# Substitutions in a minibinder against a heavy metal sensor histidine kinase

The target is a heavy metal sensor signal transduction histidine kinase from Thermodesulfobacteriota, possibly just one domain of it.

Target sequence: MEIIKITWQGLIGKNGETCERCRKTYLNIESALIKLEPIISNLGMKVVLEKKVLSEEEFEKDSTASNRVFINGEPIEDILNLKVGKSTCCKVCKGLECRTIIDMDKETNEIPEKHILAAIFTKIKERF

Starting binder: MSLNELLDELEKASKNPKVKAFVDEIRAADEDPQNLYDFLAKNDIDDTFIEFLEAIANIYKNPKTRKLGKEIIKAVAEILEEAAKKAQ

Computed backbone of the complex, before any changes:
């Protein structure tokens, strides 16, 4: 049985808070998995969702490491050939700029559900 | 088996109007894969696409039709991969 491991990587504050875009990205992953898990199971595969928490030191060294999603260790932007941008972030991020995703010149703070879907199917294709 | 033959068999196996609608999009995509990517980009993960995937997954789950399901999944995945690469 093949496993598709999705890793959400983000800064989580001392009180458990995360920035809005990181939270929306995580919710988009959960929404996609609720819809896709029965389908993926019928295909003989399993999906595992993992949280990777960045330390404050790691975030300060590279603020674009937050709000990043990997599938089996490969970043979604590499799987889908998307560009990465930066924009003003929330107070959890201590005023640093945070990662955005650019698709056909449209910039979004969170990773949309359609990108998560497309990346999952790229990994399904590798299985077949 | 050709993509059109696969889609014909899928339409025989499913009478769901949303499956037929998505099959029509795939037939258009075979002429230009960008058509399918444009459809998905505009609609995100909509009910039509999900019902299409459910139909394919059920065909794959059934041992008698599993080979057909594999071929359809591969064809769709290849179209999605190509469309995603062209989006840049």

All structures here were computed, and every verdict on binding is a prediction drawn from a modeled interface, not a measurement.

## Trial 1: A57→G

All told, the A57→G variant was predicted to bind probably more weakly than the starting design, which remained the parent. A57, in binder helix 4, had rested against the target's I39, while the glycine variant could not be placed reliably. Losing the methyl group and loosening the helix could both have contributed.

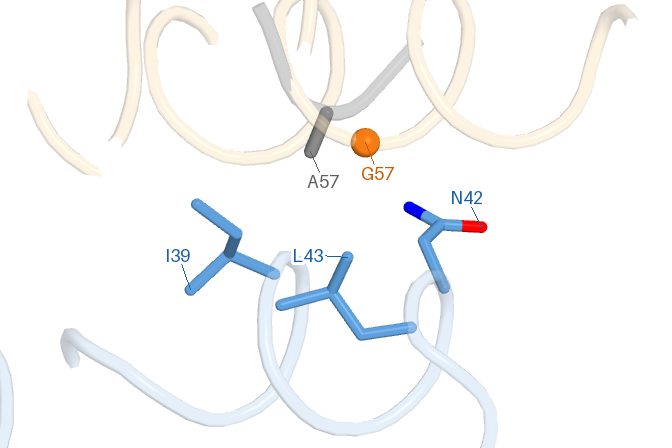
A57→G beside target I39, N42 and L43, with the old side chain in gray, the new one in orange and target residues in blue. These views use one predicted model apiece and draw its polar contacts as dashes; only those that persist from model to model count as bonds in the text.

## Trial 2: D46→V

It seemed from the modeling that D46→V bound more strongly than the parent, and it was carried forward. The aspartate in helix 4 had made no consistent target contact, whereas valine packed against the target's K35, K114 and L117. Binder I50 also gained contact with target L36 and L117, although binder I73, E78 and A87 lost contacts. Lysines have long hydrocarbon stems, so this patch may suit a small hydrophobic residue despite its positive charge.

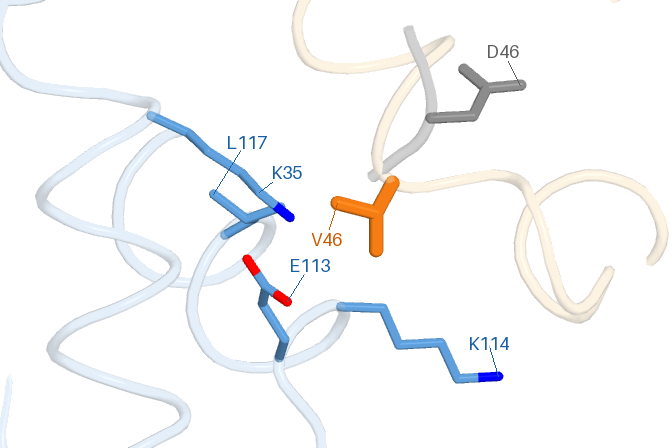
D46→V with target K35, E113, K114 and L117.

## Trial 3: Y60→E

With Y60→E, the binder was expected to engage the target less readily, so the parent was kept. The tyrosine in helix 4 had lain against the target's L43 and F128, and the glutamate variant found no dependable binding position. A carboxylate is probably a poor substitute for a ring against these nonpolar side chains.

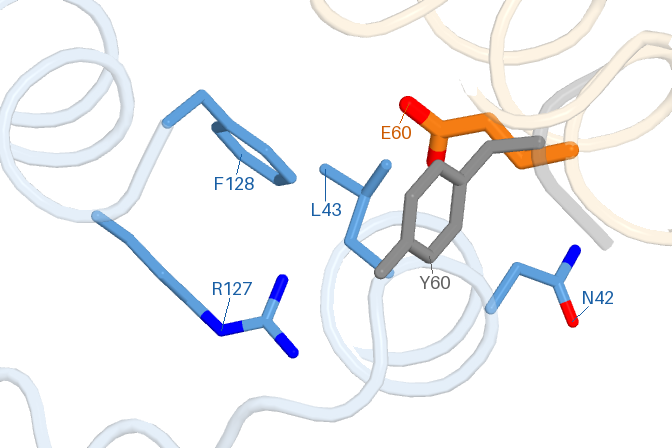
Y60→E, laid onto the parent's pose, with target N42, L43, R127 and F128.

## Trial 4: F49→L

Against the target, F49→L performed worse than the parent in the prediction and was dropped. F49, in helix 4, had covered the target's L117 and F121. With leucine, the placement of the binder became uncertain. Since leucine is also hydrophobic, the size and flat face of the ring likely mattered.

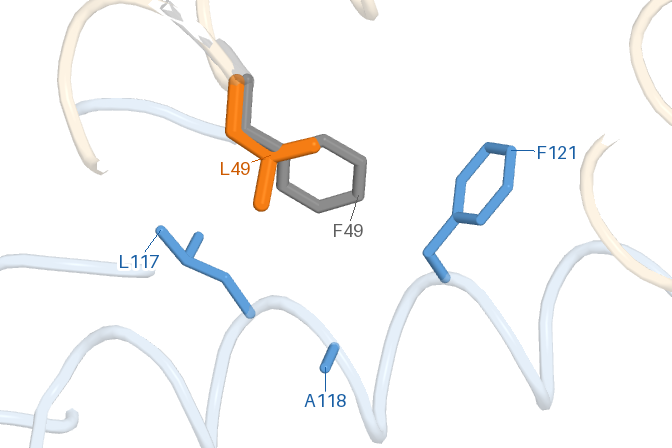
F49→L with target L117, A118 and F121.

## Trial 5: Q88→S

By the model's reckoning, Q88→S was as good a binder as the parent, which stayed in place. The glutamine at the binder's C-terminus had only grazed N81 in a target loop, and serine made a hydrogen bond to it. Such a bond at a chain end may gain little, because water can satisfy the same groups.

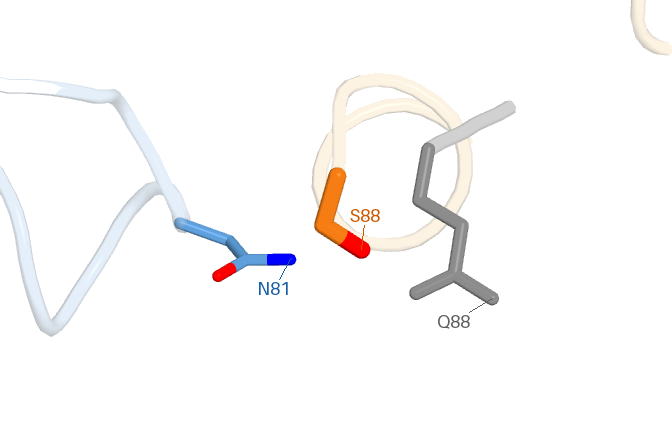
Q88→S with target N81.

## Trial 6: L53→Y

Overall, L53→Y was predicted to bind far more weakly and was discarded. L53, in helix 4, had packed against the target's I39 and F121, but the tyrosine variant gave no trustworthy complex. The ring may have been too bulky, with the added cost of putting a hydroxyl in nonpolar surroundings.

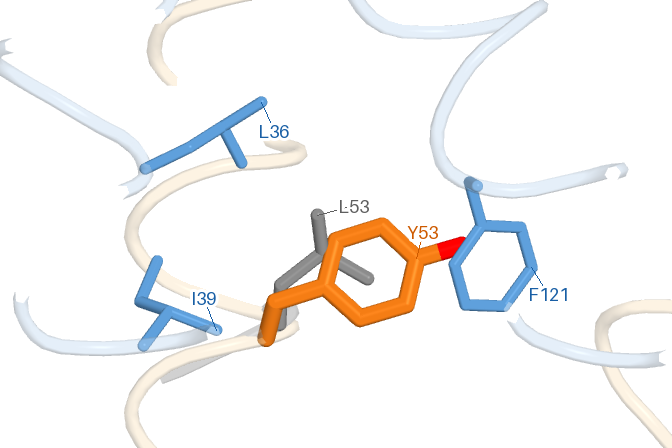
L53→Y, laid onto the parent's pose, with target L36, I39 and F121.

## Trial 7: I50→M

The I50→M variant appeared in the model to bind far less strongly than the parent, so isoleucine stayed. From helix 4, it had nestled among the target's K35, L36, I39 and L117. The methionine variant could not be positioned with any certainty. A compact, branched side chain presumably filled this hollow better than a long, flexible one.

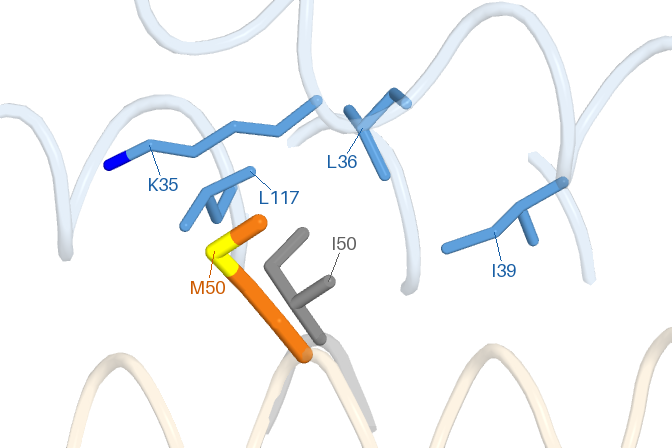
I50→M, laid onto the parent's pose, with target K35, L36, I39 and L117.

## Trial 8: K61→Q

Carrying K61→Q, the binder was expected to hold the target about as before, and the parent was retained. Lysine and glutamine both leaned on the target's N42 from helix 4. The positive charge therefore seemed unimportant to this contact.

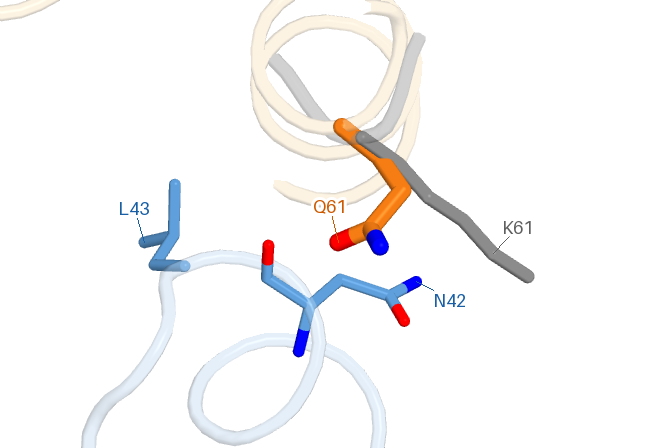
K61→Q with target N42 and L43.

## Trial 9: L80→R

In the computed comparison, L80→R performed far worse than the parent and was rejected. The binder's L80, in helix 5, had packed against the target's F121. With arginine, no convincing arrangement emerged. A long, charged side chain would be costly to bury against this hydrophobic face, which may explain the loss.

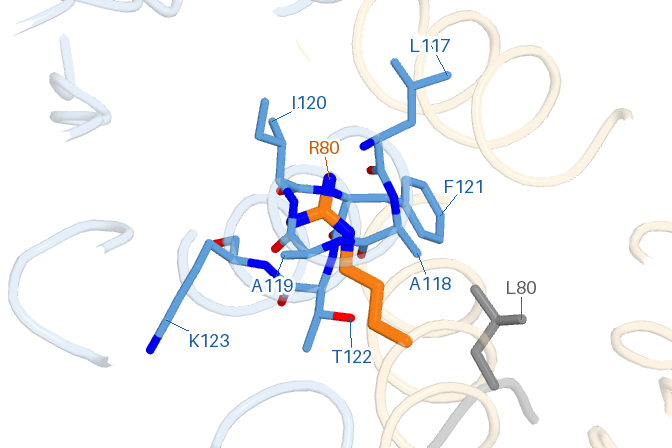
Binder L80→R, laid onto the parent's pose, with target L117, A118, A119, I120, F121, T122 and K123.

## Trial 10: K70→Y

The model rated K70→Y a far weaker binder than the parent, so it went no further. K70, in helix 5, had lain against F128, the target's last residue, and the tyrosine variant had no well-defined binding position. A ring beside a phenylalanine sounds reasonable, and the contacts do not explain the size of the drop.

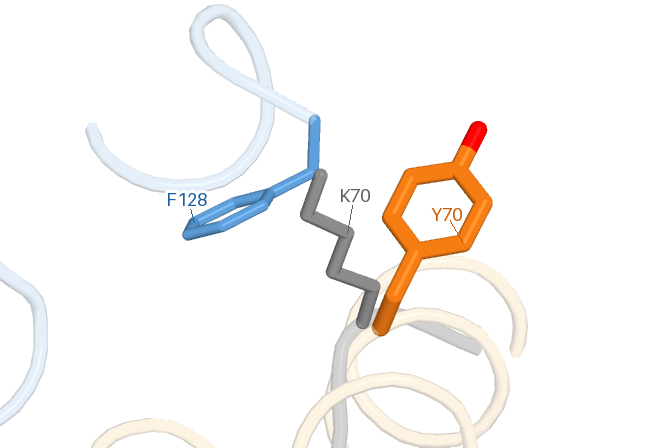
K70→Y, laid onto the parent's pose, with target F128.

## Trial 11: L40→Y

All told, L40→Y was predicted to bind more strongly, and it joined D46→V in the new parent. The leucine in helix 3 had only brushed the target's K114. Tyrosine packed against target K114, H115 and A118, hydrogen-bonded to H115 and made a backbone hydrogen bond to K114. Its longer reach and polar tip seemed well matched to this partly polar stretch of helix.

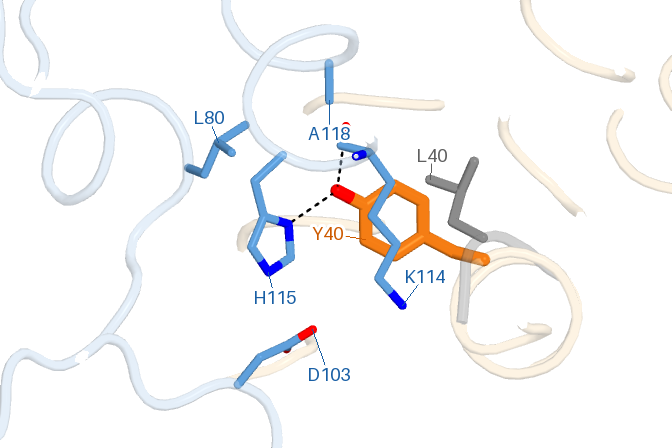
L40→Y with target L80, D103, K114, H115 and A118.

## Trial 12: Q88→E

It seemed from the prediction that Q88→E bound less strongly than the parent, and it was not kept. In this parent, the terminal glutamine touched the target's N81 and hydrogen-bonded to its D103. Glutamate still touched N81 and hydrogen-bonded to it, but lost the bond to D103. Repulsion from that aspartate is a plausible cause, given that neutral serine had been tolerated earlier.

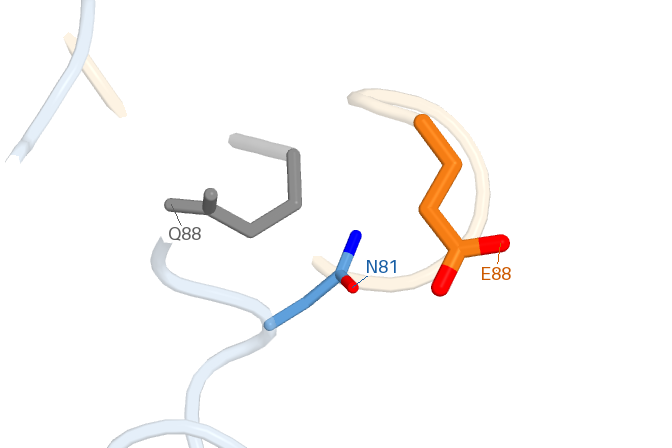
Q88→E, with the old binder laid onto the new pose, beside target N81.

## Trial 13: Y60→P

With Y60→P, the binder was expected to engage the target far less readily, and the parent stood. The ring that had met the target's L43 and F128 was gone, and, as with glutamate, the binder could not be placed reliably. Proline also lacks the backbone NH that helices use for hydrogen bonding, so it may have distorted helix 4 as well.

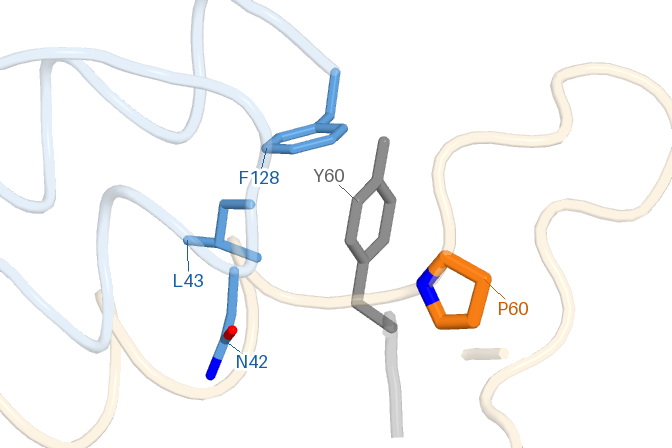
Y60→P, laid onto the parent's pose, with target N42, L43 and F128.

## Trial 14: A84→F

Against the target, A84→F performed far better than the parent in the model and was added to D46→V + L40→Y. The alanine in helix 5 had scarcely reached the target's L80. Phenylalanine packed against target L80, L82, H115 and A118, apparently filling a largely nonpolar space that alanine had left open.

Its neighbors adjusted too. The binder's L80 moved from target F121 to A118, and binder Y40 exchanged its backbone hydrogen bond with target K114 for a bond to the backbone of A118.

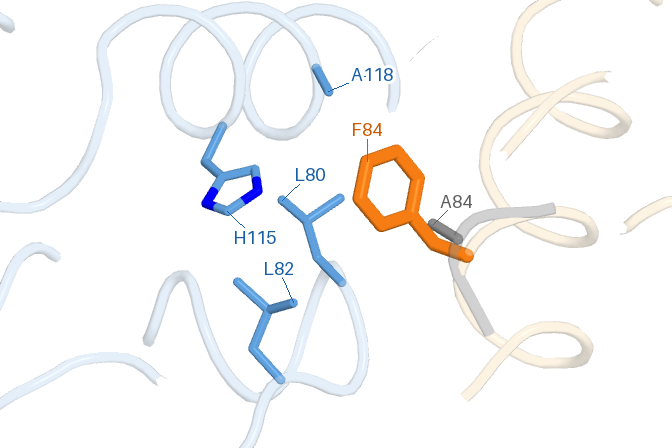
A84→F with target L80, L82, H115 and A118.

## Trial 15: L53→F

By the model's reckoning, L53→F was a weaker binder than the parent, so leucine stayed. Phenylalanine kept the contacts with the target's I39 and F121 and also reached its L36, L43 and I124. However, binder F84 lost touch with target H115, and binder Y40 shifted its hydrogen bonding from target A118 to K114 and H115. Together with the tyrosine result, this suggested that a ring at position 53 was too large, touching more of the target while disturbing the fit elsewhere.

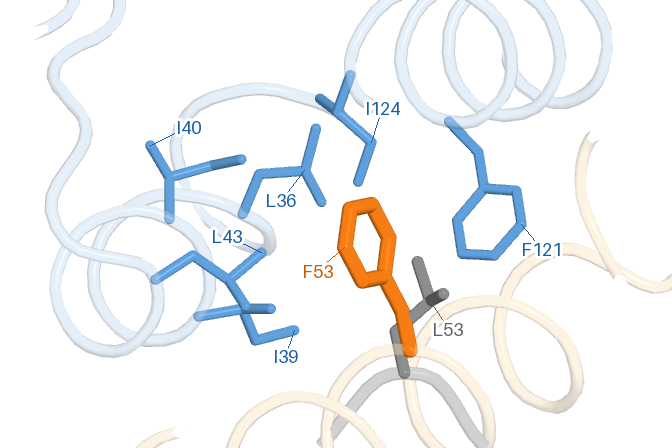
L53→F with target L36, I39, I40, L43, F121 and I124.

## Trial 16: K74→R

On balance, K74→R was predicted to bind no differently, and the parent was unchanged. The lysine in helix 5 had packed against the target's F128, which arginine only skimmed. This particular contact probably contributed little.

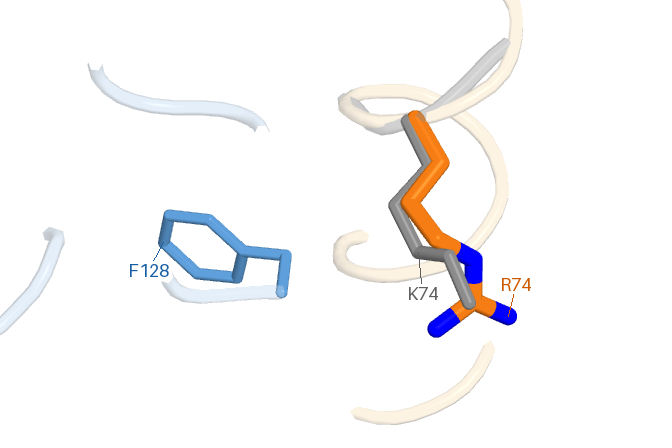
K74→R with target F128.

## Trial 17: Q88→N

The Q88→N variant appeared in the model to bind about as strongly as the parent and was not adopted. Glutamine had hovered at the edge of target residues L80 to L82 and I102 to M104. Asparagine hydrogen-bonded to the target's D103 and the backbone of M104, while binder K85 and A87 gained contact with target N81 and M104, respectively. As with serine, new polar contacts at the tail brought no clear benefit.

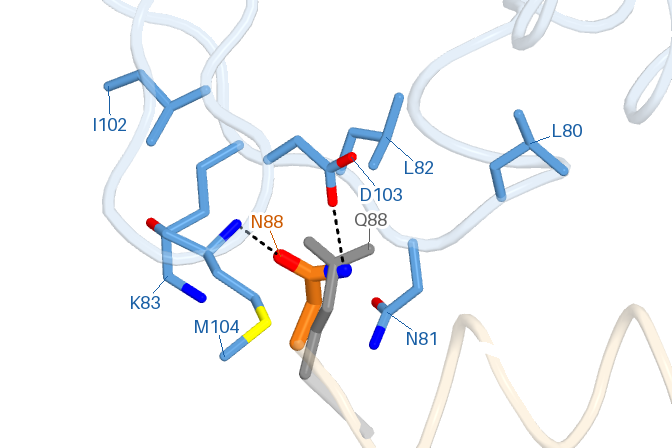
Q88→N with target L80, N81, L82, K83, I102, D103 and M104.

## The final design

The best design was D46→V + L40→Y + A84→F. It was predicted to bind far better than the starting design, and its interface was modeled with confidence.

Final binder: MSLNELLDELEKASKNPKVKAFVDEIRAADEDPQNLYDFYAKNDIVDTFIEFLEAIANIYKNPKTRKLGKEIIKAVAEILEEAFKKAQ

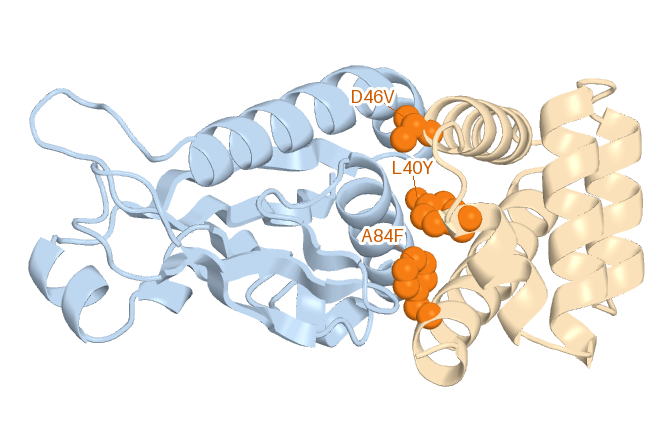
The whole final complex, with the target in pale blue, the binder in pale orange and the side chains that differ from the start as orange spheres.

## What this target wants from a binder

The predictions favored a closely fitted hydrophobic core along binder helix 4. That meant a small branched residue at 46 against target K35, K114 and L117, phenylalanine at 49 over target L117 and F121, isoleucine at 50 beside target L36 and I39, and leucine at 53 against target I39 and F121. Alanine at 57 was probably preferable to glycine, and tyrosine at 60 suited target L43 and F128. In helix 5, leucine at 80 and lysine at 70 were favored over the replacements tried.

The predicted gains all came where the original side chain made little or no contact. Besides valine at 46, these were tyrosine at 40, combining packing and hydrogen bonds around target K114 and A118, and above all phenylalanine at 84, against target L80, L82, H115 and A118. Binder E81 also formed a salt bridge with target K125 in the final model, though its value was never tested.

Binder positions 61, 74 and 88 tolerated the similar or neutral polar residues tried, without predicted gain. The predictions argued against glutamate or proline at 60, arginine at 80, rings at 53, tyrosine at 70 and a negative side chain at 88 near target D103. Even the hydrophobic swaps F49→L and I50→M were disfavored, suggesting that shape matters as much as hydrophobicity in this core.